User: An arginine in a loop of the target, a DUF6894 domain-containing protein from Bradyrhizobium, meets a minibinder through charge, packing and hydrogen bonding at once.

The target is: MKKFFFDLAGELPAHDVLGRQCKSDEEAKDHAQFIAHRIGTERPTFAKPGNYISVRDESGREVFEAPIKPTIRTQVARH

The starting binder is: MSVVEKLEEIFKLFAKIAEGEGDPEKLEEEVLKLASRLSPKVRKLVEPALEELLSGKAEIFSEYHDGEPTVFYLKTDSAMEELQKILEEELKKQ

Predicted starting complex, target first:
Amino acid sequence: MKKFFFDLAGELPAHDVLGRQCKSDEEAKDHAQFIAHRIGTERPTFAKPGNYISVRDESGREVFEAPIKPTIRTQVARH
Amino acid sequence: MSVVEKLEEIFKLFAKIAEGEGDPEKLEEEVLKLASRLSPKVRKLVEPALEELLSGKAEIFSEYHDGEPTVFYLKTDSAMEELQKILEEELKKQ
């Protein structure tokens, strides 16, 4: 288990206060993508180009960035 | 509850108060009860942080994944930022 922090970065930066224990870097990346999607769906203010989730490890080093984008509906008829 | 667990719960309660979840008077009472079991340095920070939150000077919210919150703290007032620094220091002691 390693602790990671998932800051909002960009125009309206915010600190992740609690952090999250993850089993691996891959789990942290999945969580960042999930949170980025939630914020992009529920908080339109953050759903702009240049806003993202910055994943930091315990040393403070950024290990992954997940863009925050509004939900885009995939056109099923194209297949 | 450990010092880390008390501080984490306080931040979760702060996010609930900011988002208007539940009864604010009861949530504030819980914050102060947890703070009373922490060091004087921490207690002296919790009350001004709570007051600035209630006045709209601090912005905080949470997003849940698998029942666990990520608590985002936007604009910094000095008391809440100092509480966050103390939590970070306590986490390093584990």
């Amino acid at each position: 288990m390693k602790k990671f922090f998932f800051d909002l970065a960009g125009e309206l930066p915010a600190h992740d206060v609690l952090g999250r224990q993850c089993k691996s870097d891959e789990e942290a990346k999945d969580h960042a993508q999930f949170i980025a999607h939630r914020i992009g769906t529920e908080r339109p203010t953050f759903a702009k180009p240049g806003n993202y989730i910055s994943v930091r490890d315990e040393s403070g080093r950024e290990v992954f960035e997940a863009p925050i984008k509004p939900t885009i509906r995939t056109q099923v008829a194209r297949h | 509850m450990s010092v880390v667990e008390k501080l984490e719960e306080i931040f979760k309660l702060f996010a609930k108060i900011a988002e208007g979840e539940g009864d604010p008077e009861k949530l504030e009472e819980e914050v102060l009860k947890l703070a009373s079991r922490l060091s004087p340095k921490v207690r002296k920070l919790v009350e001004p942080a709570l007051e600035e939150l209630l006045s709209g000077k601090a912005e905080i919210f949470s997003e849940y994944h698998d029942g666990e919150p990520t608590v985002f703290y936007l604009k910094t007032d000095s008391a809440m930022e100092e509480l966050q620094k103390i939590l970070e220091e306590e986490l390093k002691k584990q």

How do they fit together?

Advisor: The complexes are computer models, so every structure and binding outcome here is predicted rather than measured. That arginine, target Arg43, meets the binder's first helix and first strand. The binder's second strand pairs with the backbone of target His15 and Val17.

User: The first trial puts tryptophan in place of Phe72 and arginine in place of Leu74, on that second strand. What happens?

Advisor: Phe72 nestles among target Leu8, Ala14, Ile35, Ile39 and Ile53, while Leu74 touches Ala14. Predicted affinity increases, and this becomes the working design. Trp72 keeps much of the packing and hydrogen bonds to the target backbone at Phe6, as Arg74 does at Leu12 and Pro13. These bonds may help, but neither mutation is tested alone here.

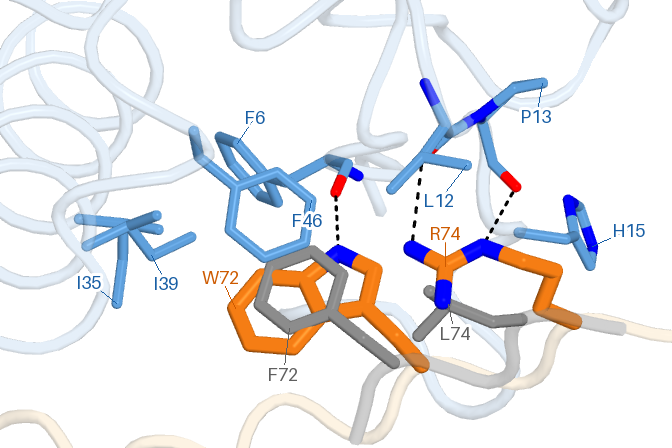
Tryptophan in place of Phe72 and arginine in place of Leu74 near target Phe6, Leu12 and Pro13, with old side chains gray, new ones orange and target residues blue. Dashes in these pictures mark polar contacts in a single prediction; the text goes by what most predictions agree on, which may be fewer bonds.

User: What about arginine in place of His65, with valine in place of Tyr73?

Advisor: His65, on the first strand, contacts target Arg20, His31 and Phe34; Tyr73 pairs with target His15 and touches Val17. Predicted affinity rises sharply, and both mutations are kept. Val73 preserves those contacts, while Arg65 lies against target His31 and Phe34 and forms a salt bridge with Asp30. That charge pairing plausibly helps, though valine may contribute.

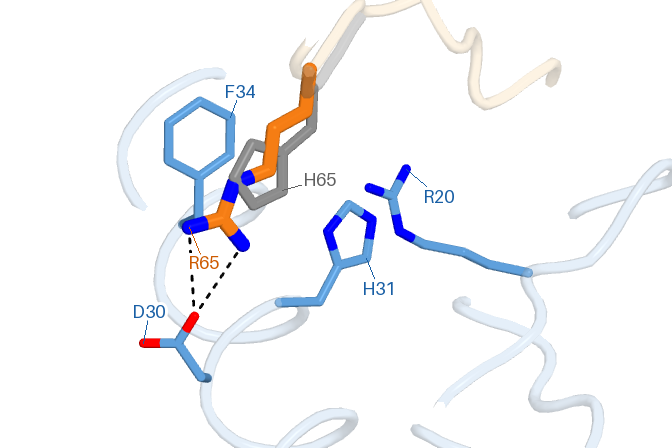
Arginine in place of His65, near target Arg20, Asp30, His31 and Phe34.

User: And glutamate in place of Lys75?

Advisor: Lys75, on the second strand, has no lasting target contact. Predicted affinity falls steeply, so lysine stays. Glu75 only grazes target His15, and binder Gln84 loses target Val17. The added negative charge may be unfavorable, but the contacts explain little.

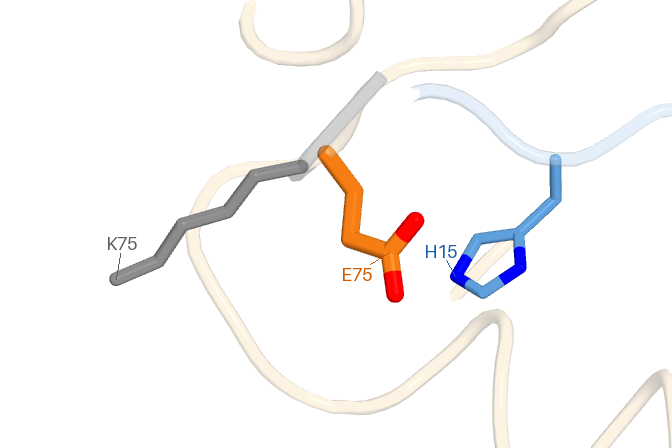
Glutamate in place of Lys75, near target His15.

User: Asparagine in place of Glu68, with alanine in place of Val73?

Advisor: Glu68 brushes target Arg20, and Val73 rests against target Val17. The pair brings a large decrease in predicted affinity and is dropped. Asn68 still brushes the arginine and Ala73 keeps its backbone bond, but binder positions 71, 73 and 84 all lose their packing against target Val17, a likely cost.

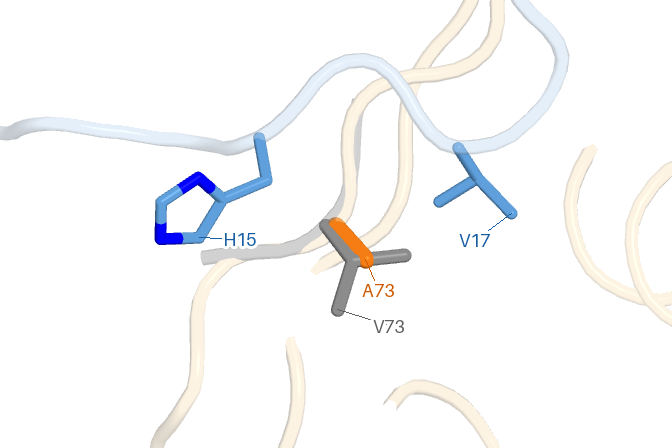
Alanine in place of Val73, near target His15 and Val17.

User: What does leucine in place of Phe11 do?

Advisor: Phe11 reaches from the first helix to target Val17. Predicted affinity decreases greatly. Leucine touches target Val17 and Leu18, but binder Glu8 loses its salt bridge to target Lys3. A broad aromatic ring may seat this helix better.

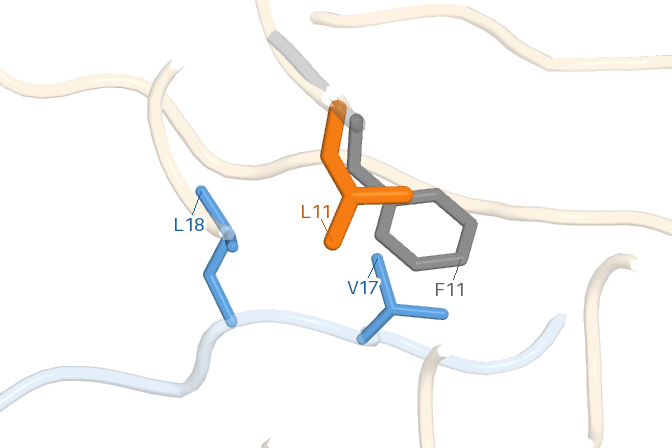
Leucine in place of Phe11, near target Val17 and Leu18.

User: And glutamine in place of Glu19?

Advisor: Glu19, on the same helix, forms a salt bridge with target Arg43. Predicted affinity falls sharply. Glutamine is similar in size but neutral and holds no steady contact, suggesting that the charge matters.

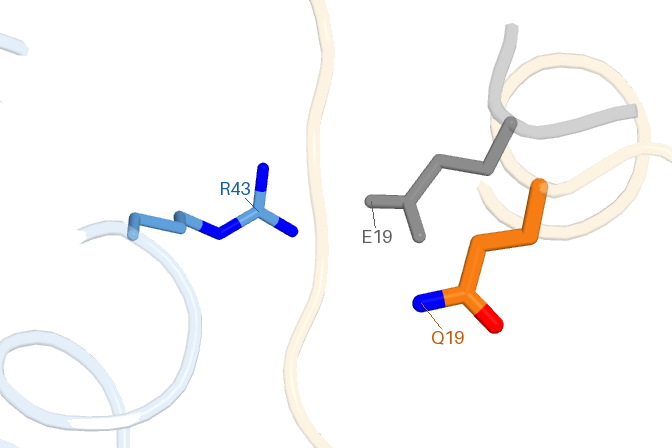
Glutamine in place of Glu19, near target Arg43.

User: Methionine in place of Thr70, with lysine in place of Val71?

Advisor: Thr70 touches target Asp16; Val71 pairs with the backbone of target Val17 and rests against Val17 and Leu18. Predicted affinity falls far below that of the working design. No reliable arrangement emerges, so crowding by methionine and a charge on a nonpolar patch are only possible causes.

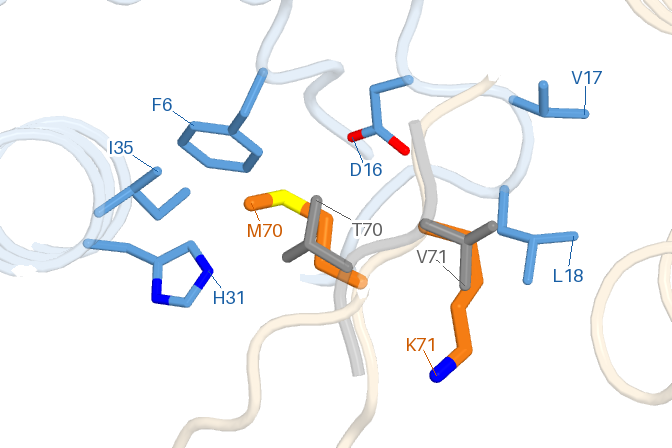
Methionine in place of Thr70 and lysine in place of Val71, near target Asp16, Val17 and Leu18.

User: How about tryptophan in place of Phe11?

Advisor: The phenylalanine still sits against target Val17. Predicted affinity rises, and Trp11 joins the working design. It keeps that contact, although binder Val71 and Gln84 stop packing there. The larger ring may cover the patch better, which fits the loss with leucine.

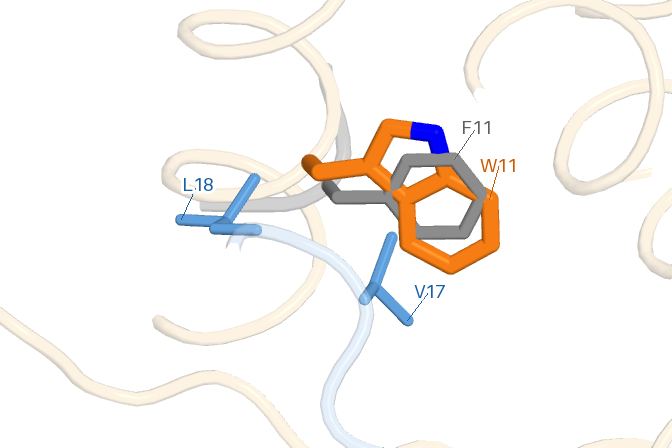
Tryptophan in place of Phe11, near target Val17 and Leu18.

User: Valine in place of Thr70, with isoleucine in place of Arg74?

Advisor: These touch target Asp16 and Ala14, respectively. There is a large fall in predicted affinity, and the modeled complex is too uncertain to read. Both mutations remove polar groups from the pairing strand, and either could be responsible.

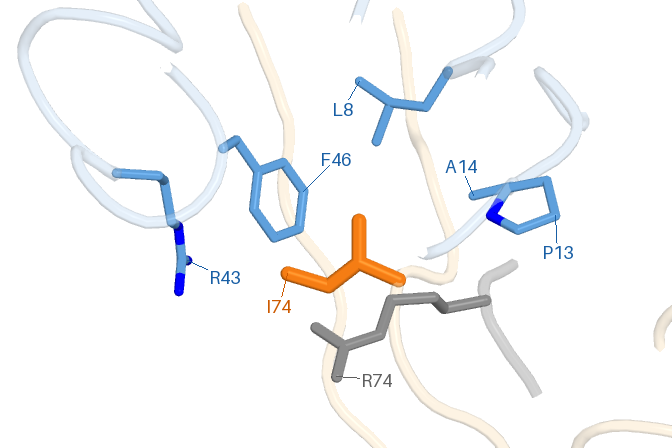
Isoleucine in place of Arg74, near target Pro13 and Ala14.

User: What about restoring phenylalanine in place of Trp72?

Advisor: Trp72 bonds to the backbone of target Phe6 and contacts Leu8, Ala14, Asp16, Ile35 and Ile39. Predicted affinity is about unchanged, and tryptophan stays. Phenylalanine loses the bond but keeps the nonpolar partners, so filling the pocket seems to matter most. This hints that Arg74 contributes to the first trial's gain.

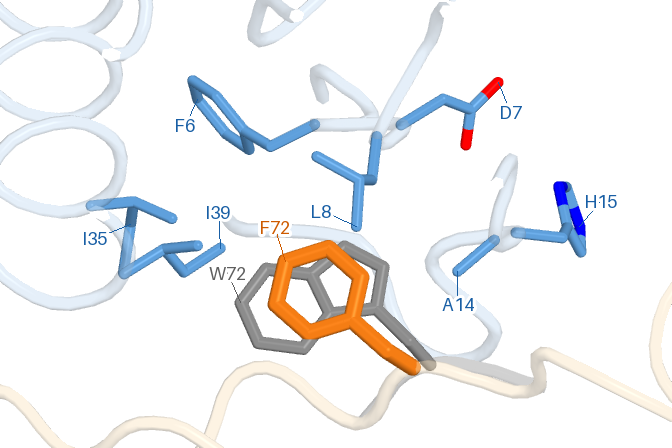
Phenylalanine in place of Trp72, near target Phe6, Leu8, Ile35 and Ile39.

User: Tyrosine in place of Val73, with glycine in place of Thr76?

Advisor: Val73 contacts target His15 and Val17, while Thr76, in a loop, has no steady partner. Predicted affinity holds roughly level, and neither is adopted. Tyr73 keeps the backbone bond without the packing, and Gly76 gains no contact. Tolerance of tyrosine points toward Arg65 as the source of the second trial's gain.

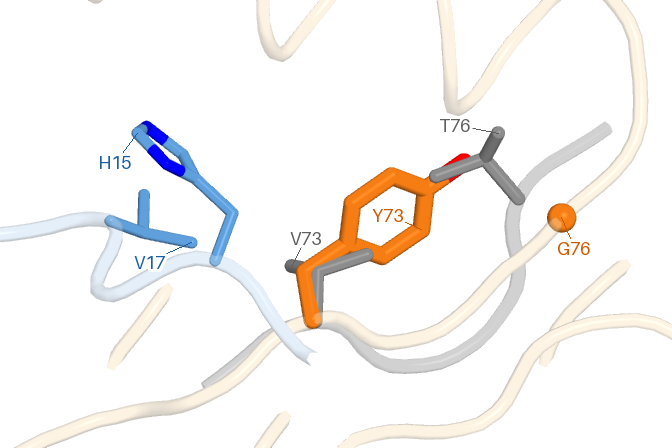
Tyrosine in place of Val73 and glycine in place of Thr76, with target His15 and Val17.

User: And tyrosine in place of Val73, with histidine in place of Gln84?

Advisor: Val73 lies against target Val17, and Gln84, on the fourth helix, now touches target His15. Predicted affinity hardly moves, so the working design stands. Both new rings contact both of those residues, while binder Phe61 loses target Phe46. The gains and the loss may cancel.

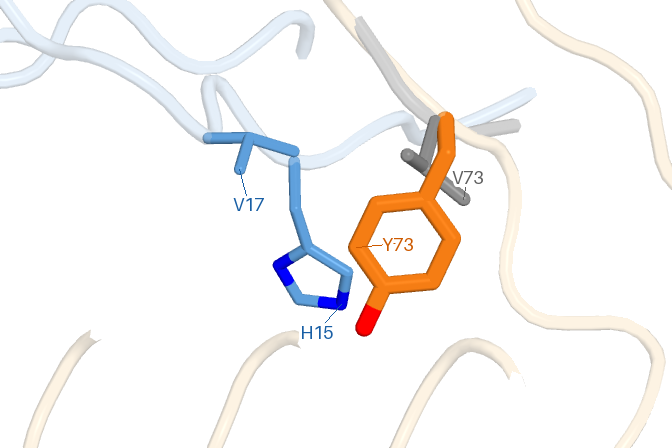
Tyrosine in place of Val73, near target His15 and Val17.

User: Arginine in place of Thr70, with aspartate in place of Leu91?

Advisor: Thr70 meets target Asp16, and Leu91, on the fourth helix, skims target Lys3 and Val17. Predicted affinity decreases steeply, with no dependable structure to inspect. Each trial replacing Thr70 fares this way, suggesting that a small polar residue suits the spot, but each includes another mutation.

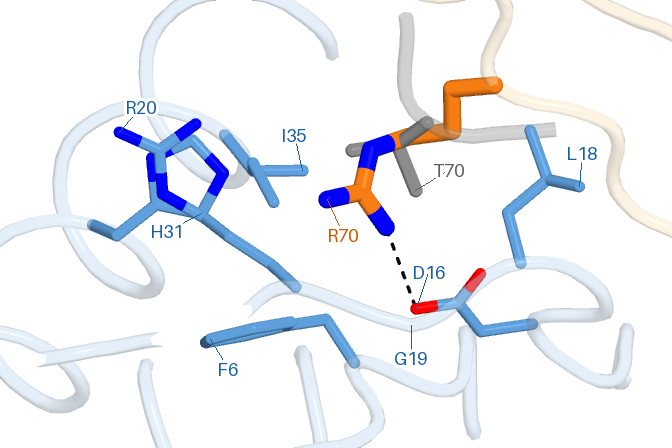
Arginine in place of Thr70, near target Asp16, Arg20 and His31.

User: Arginine in place of Tyr64, with valine in place of Leu87?

Advisor: Tyr64 lightly touches target Phe34 and Arg38, as Leu87 does target Val17 and Leu18. Predicted affinity falls a long way. Arg64 makes a backbone hydrogen bond with target Arg38, and Val87 loses contact. Like charges in proximity or lost nonpolar bulk could be to blame.

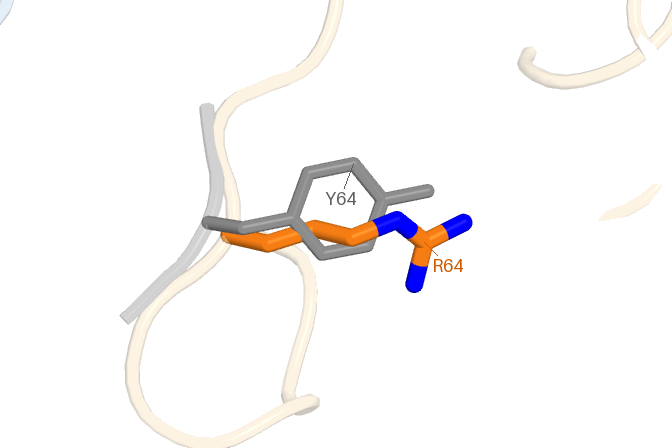
Arginine in place of Tyr64, with no target residue near enough to draw.

User: What follows from lysine in place of Phe61?

Advisor: Phe61, on the first strand, sits among target Leu8, Ala14, Arg43 and Phe46. Predicted affinity decreases sharply. Lysine makes no stable contact, and binder Glu63 loses its salt bridge to target Arg43. A flexible cation probably suits neither the nonpolar surface nor the neighboring arginine.

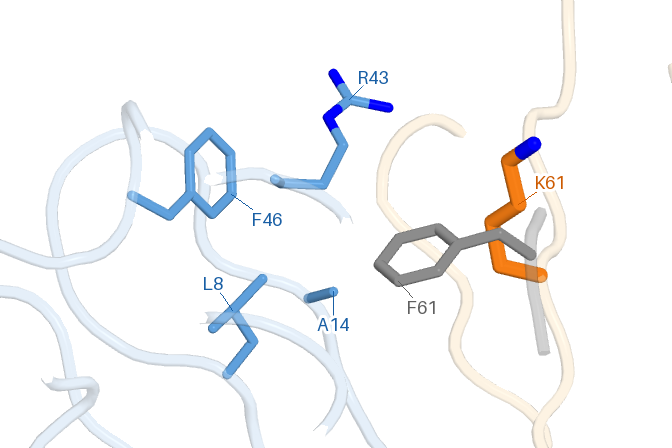
Lysine in place of Phe61, near target Leu8, Ala14, Arg43 and Phe46.

User: Tryptophan in place of Phe61, with threonine in place of Val73?

Advisor: Phe61 occupies that same site, and Val73 meets target His15 and Val17. The result is a large decrease in predicted affinity. Thr73 retains valine's contacts, but Trp61 keeps only target Ala14. The bigger ring may fit poorly, though threonine's polarity could also cost something.

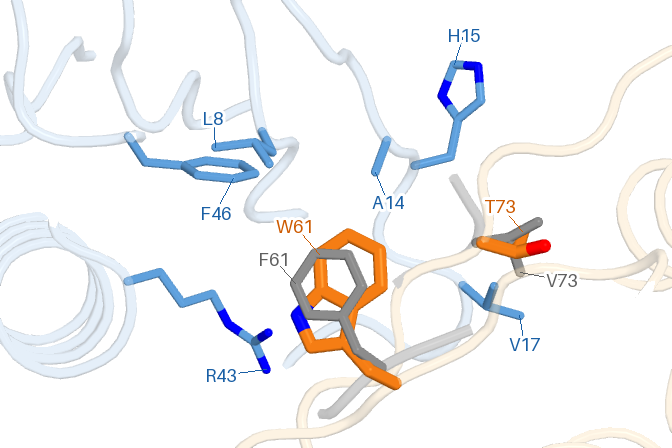
Tryptophan in place of Phe61 and threonine in place of Val73, near target Ala14, Val17 and Phe46.

User: Tryptophan in place of Glu8, with glutamate in place of Arg65?

Advisor: Glu8 forms a salt bridge with target Lys3, and Arg65 with target Asp30. Predicted affinity falls heavily. Trp8 rests against target Lys3 and Leu18, and Glu65 hydrogen bonds with target Arg20 and His31, but these apparently cannot replace the lost charge pairs.

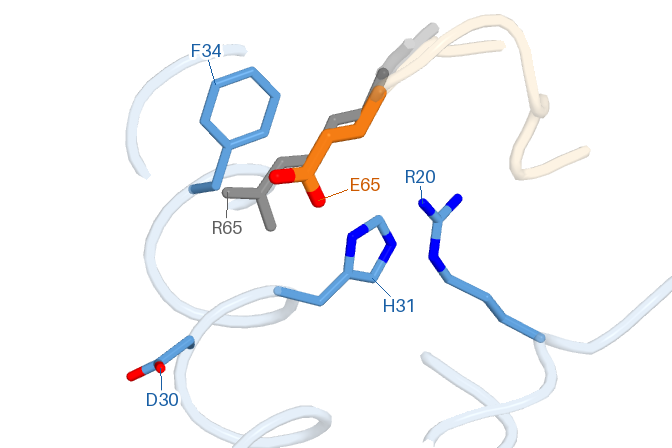
Glutamate in place of Arg65, near target Arg20, Asp30 and His31.

User: And phenylalanine in place of Leu87?

Advisor: Leu87, on the fourth helix, just reaches target Val17 and Leu18. Predicted affinity increases, and the mutation is kept. Phe87 also touches them only lightly, but binder Trp11 now meets target Leu18, and binder Val71 again rests against target Val17. The ring may act by supporting its neighbors.

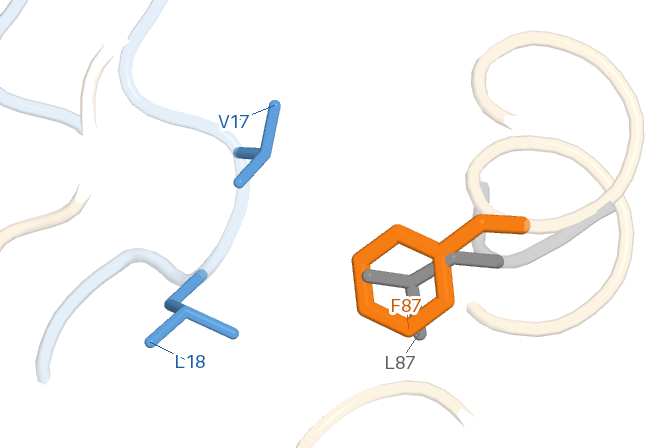
Phenylalanine in place of Leu87, near target Val17 and Leu18.

User: Tyrosine in place of Val73, with glutamate in place of Lys75?

Advisor: Val73 contacts target His15 and Val17; Lys75 has no regular partner. Predicted affinity decreases greatly, although both new side chains lie against target His15 and Glu75 hydrogen bonds to it. Glutamate is the likelier cause, given its effect alone, but the contacts leave the reason unclear.

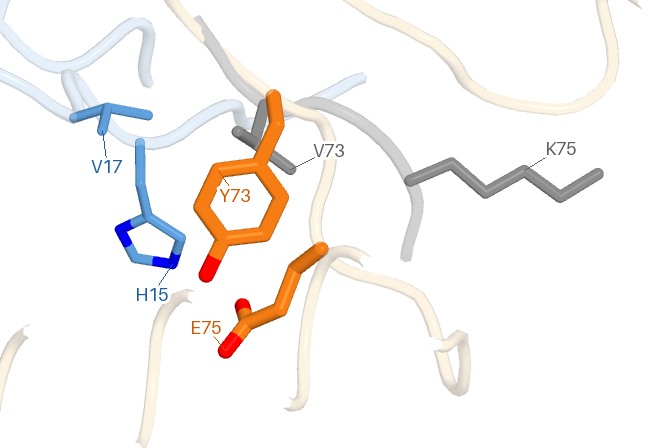
Tyrosine in place of Val73 and glutamate in place of Lys75, near target His15 and Val17.

User: Which design is best overall?

Advisor: It is the working design carrying Trp11, Arg65, Trp72, Val73, Arg74 and Phe87. Its predicted affinity is far above the starting binder's, and its interface is confidently modeled.

Its sequence is: MSVVEKLEEIWKLFAKIAEGEGDPEKLEEEVLKLASRLSPKVRKLVEPALEELLSGKAEIFSEYRDGEPTVWVRKTDSAMEELQKIFEEELKKQ

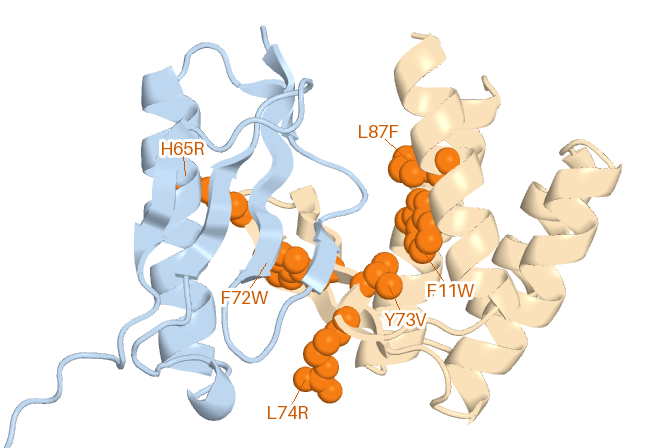
The final complex, with the target pale blue, the binder pale orange and the changed side chains as orange spheres.

User: What does this target want from a binder?

Advisor: The predictions favor a strand whose positions 71 and 73 pair with the backbone of target Val17 and His15. They favor nonpolar cover around target Val17 and Leu18, from binder Trp11, Val71 and Phe87, with valine or tyrosine at 73. Binder position 72 takes phenylalanine or tryptophan in the pocket by target Ile35 and Ile39, while position 61 does best with phenylalanine.

Around this core, they favor complementary charges: binder Glu19 and Glu63 with target Arg43, binder Arg65 with target Asp30, and binder Glu8 with target Lys3.

In the binder, they argue against neutralizing Glu19, shrinking position 11, or placing lysine at 61 or glutamate at 75. Replacing Thr70 and shrinking positions 73 or 87 to alanine and valine, respectively, also look costly, though that evidence comes only from paired mutations.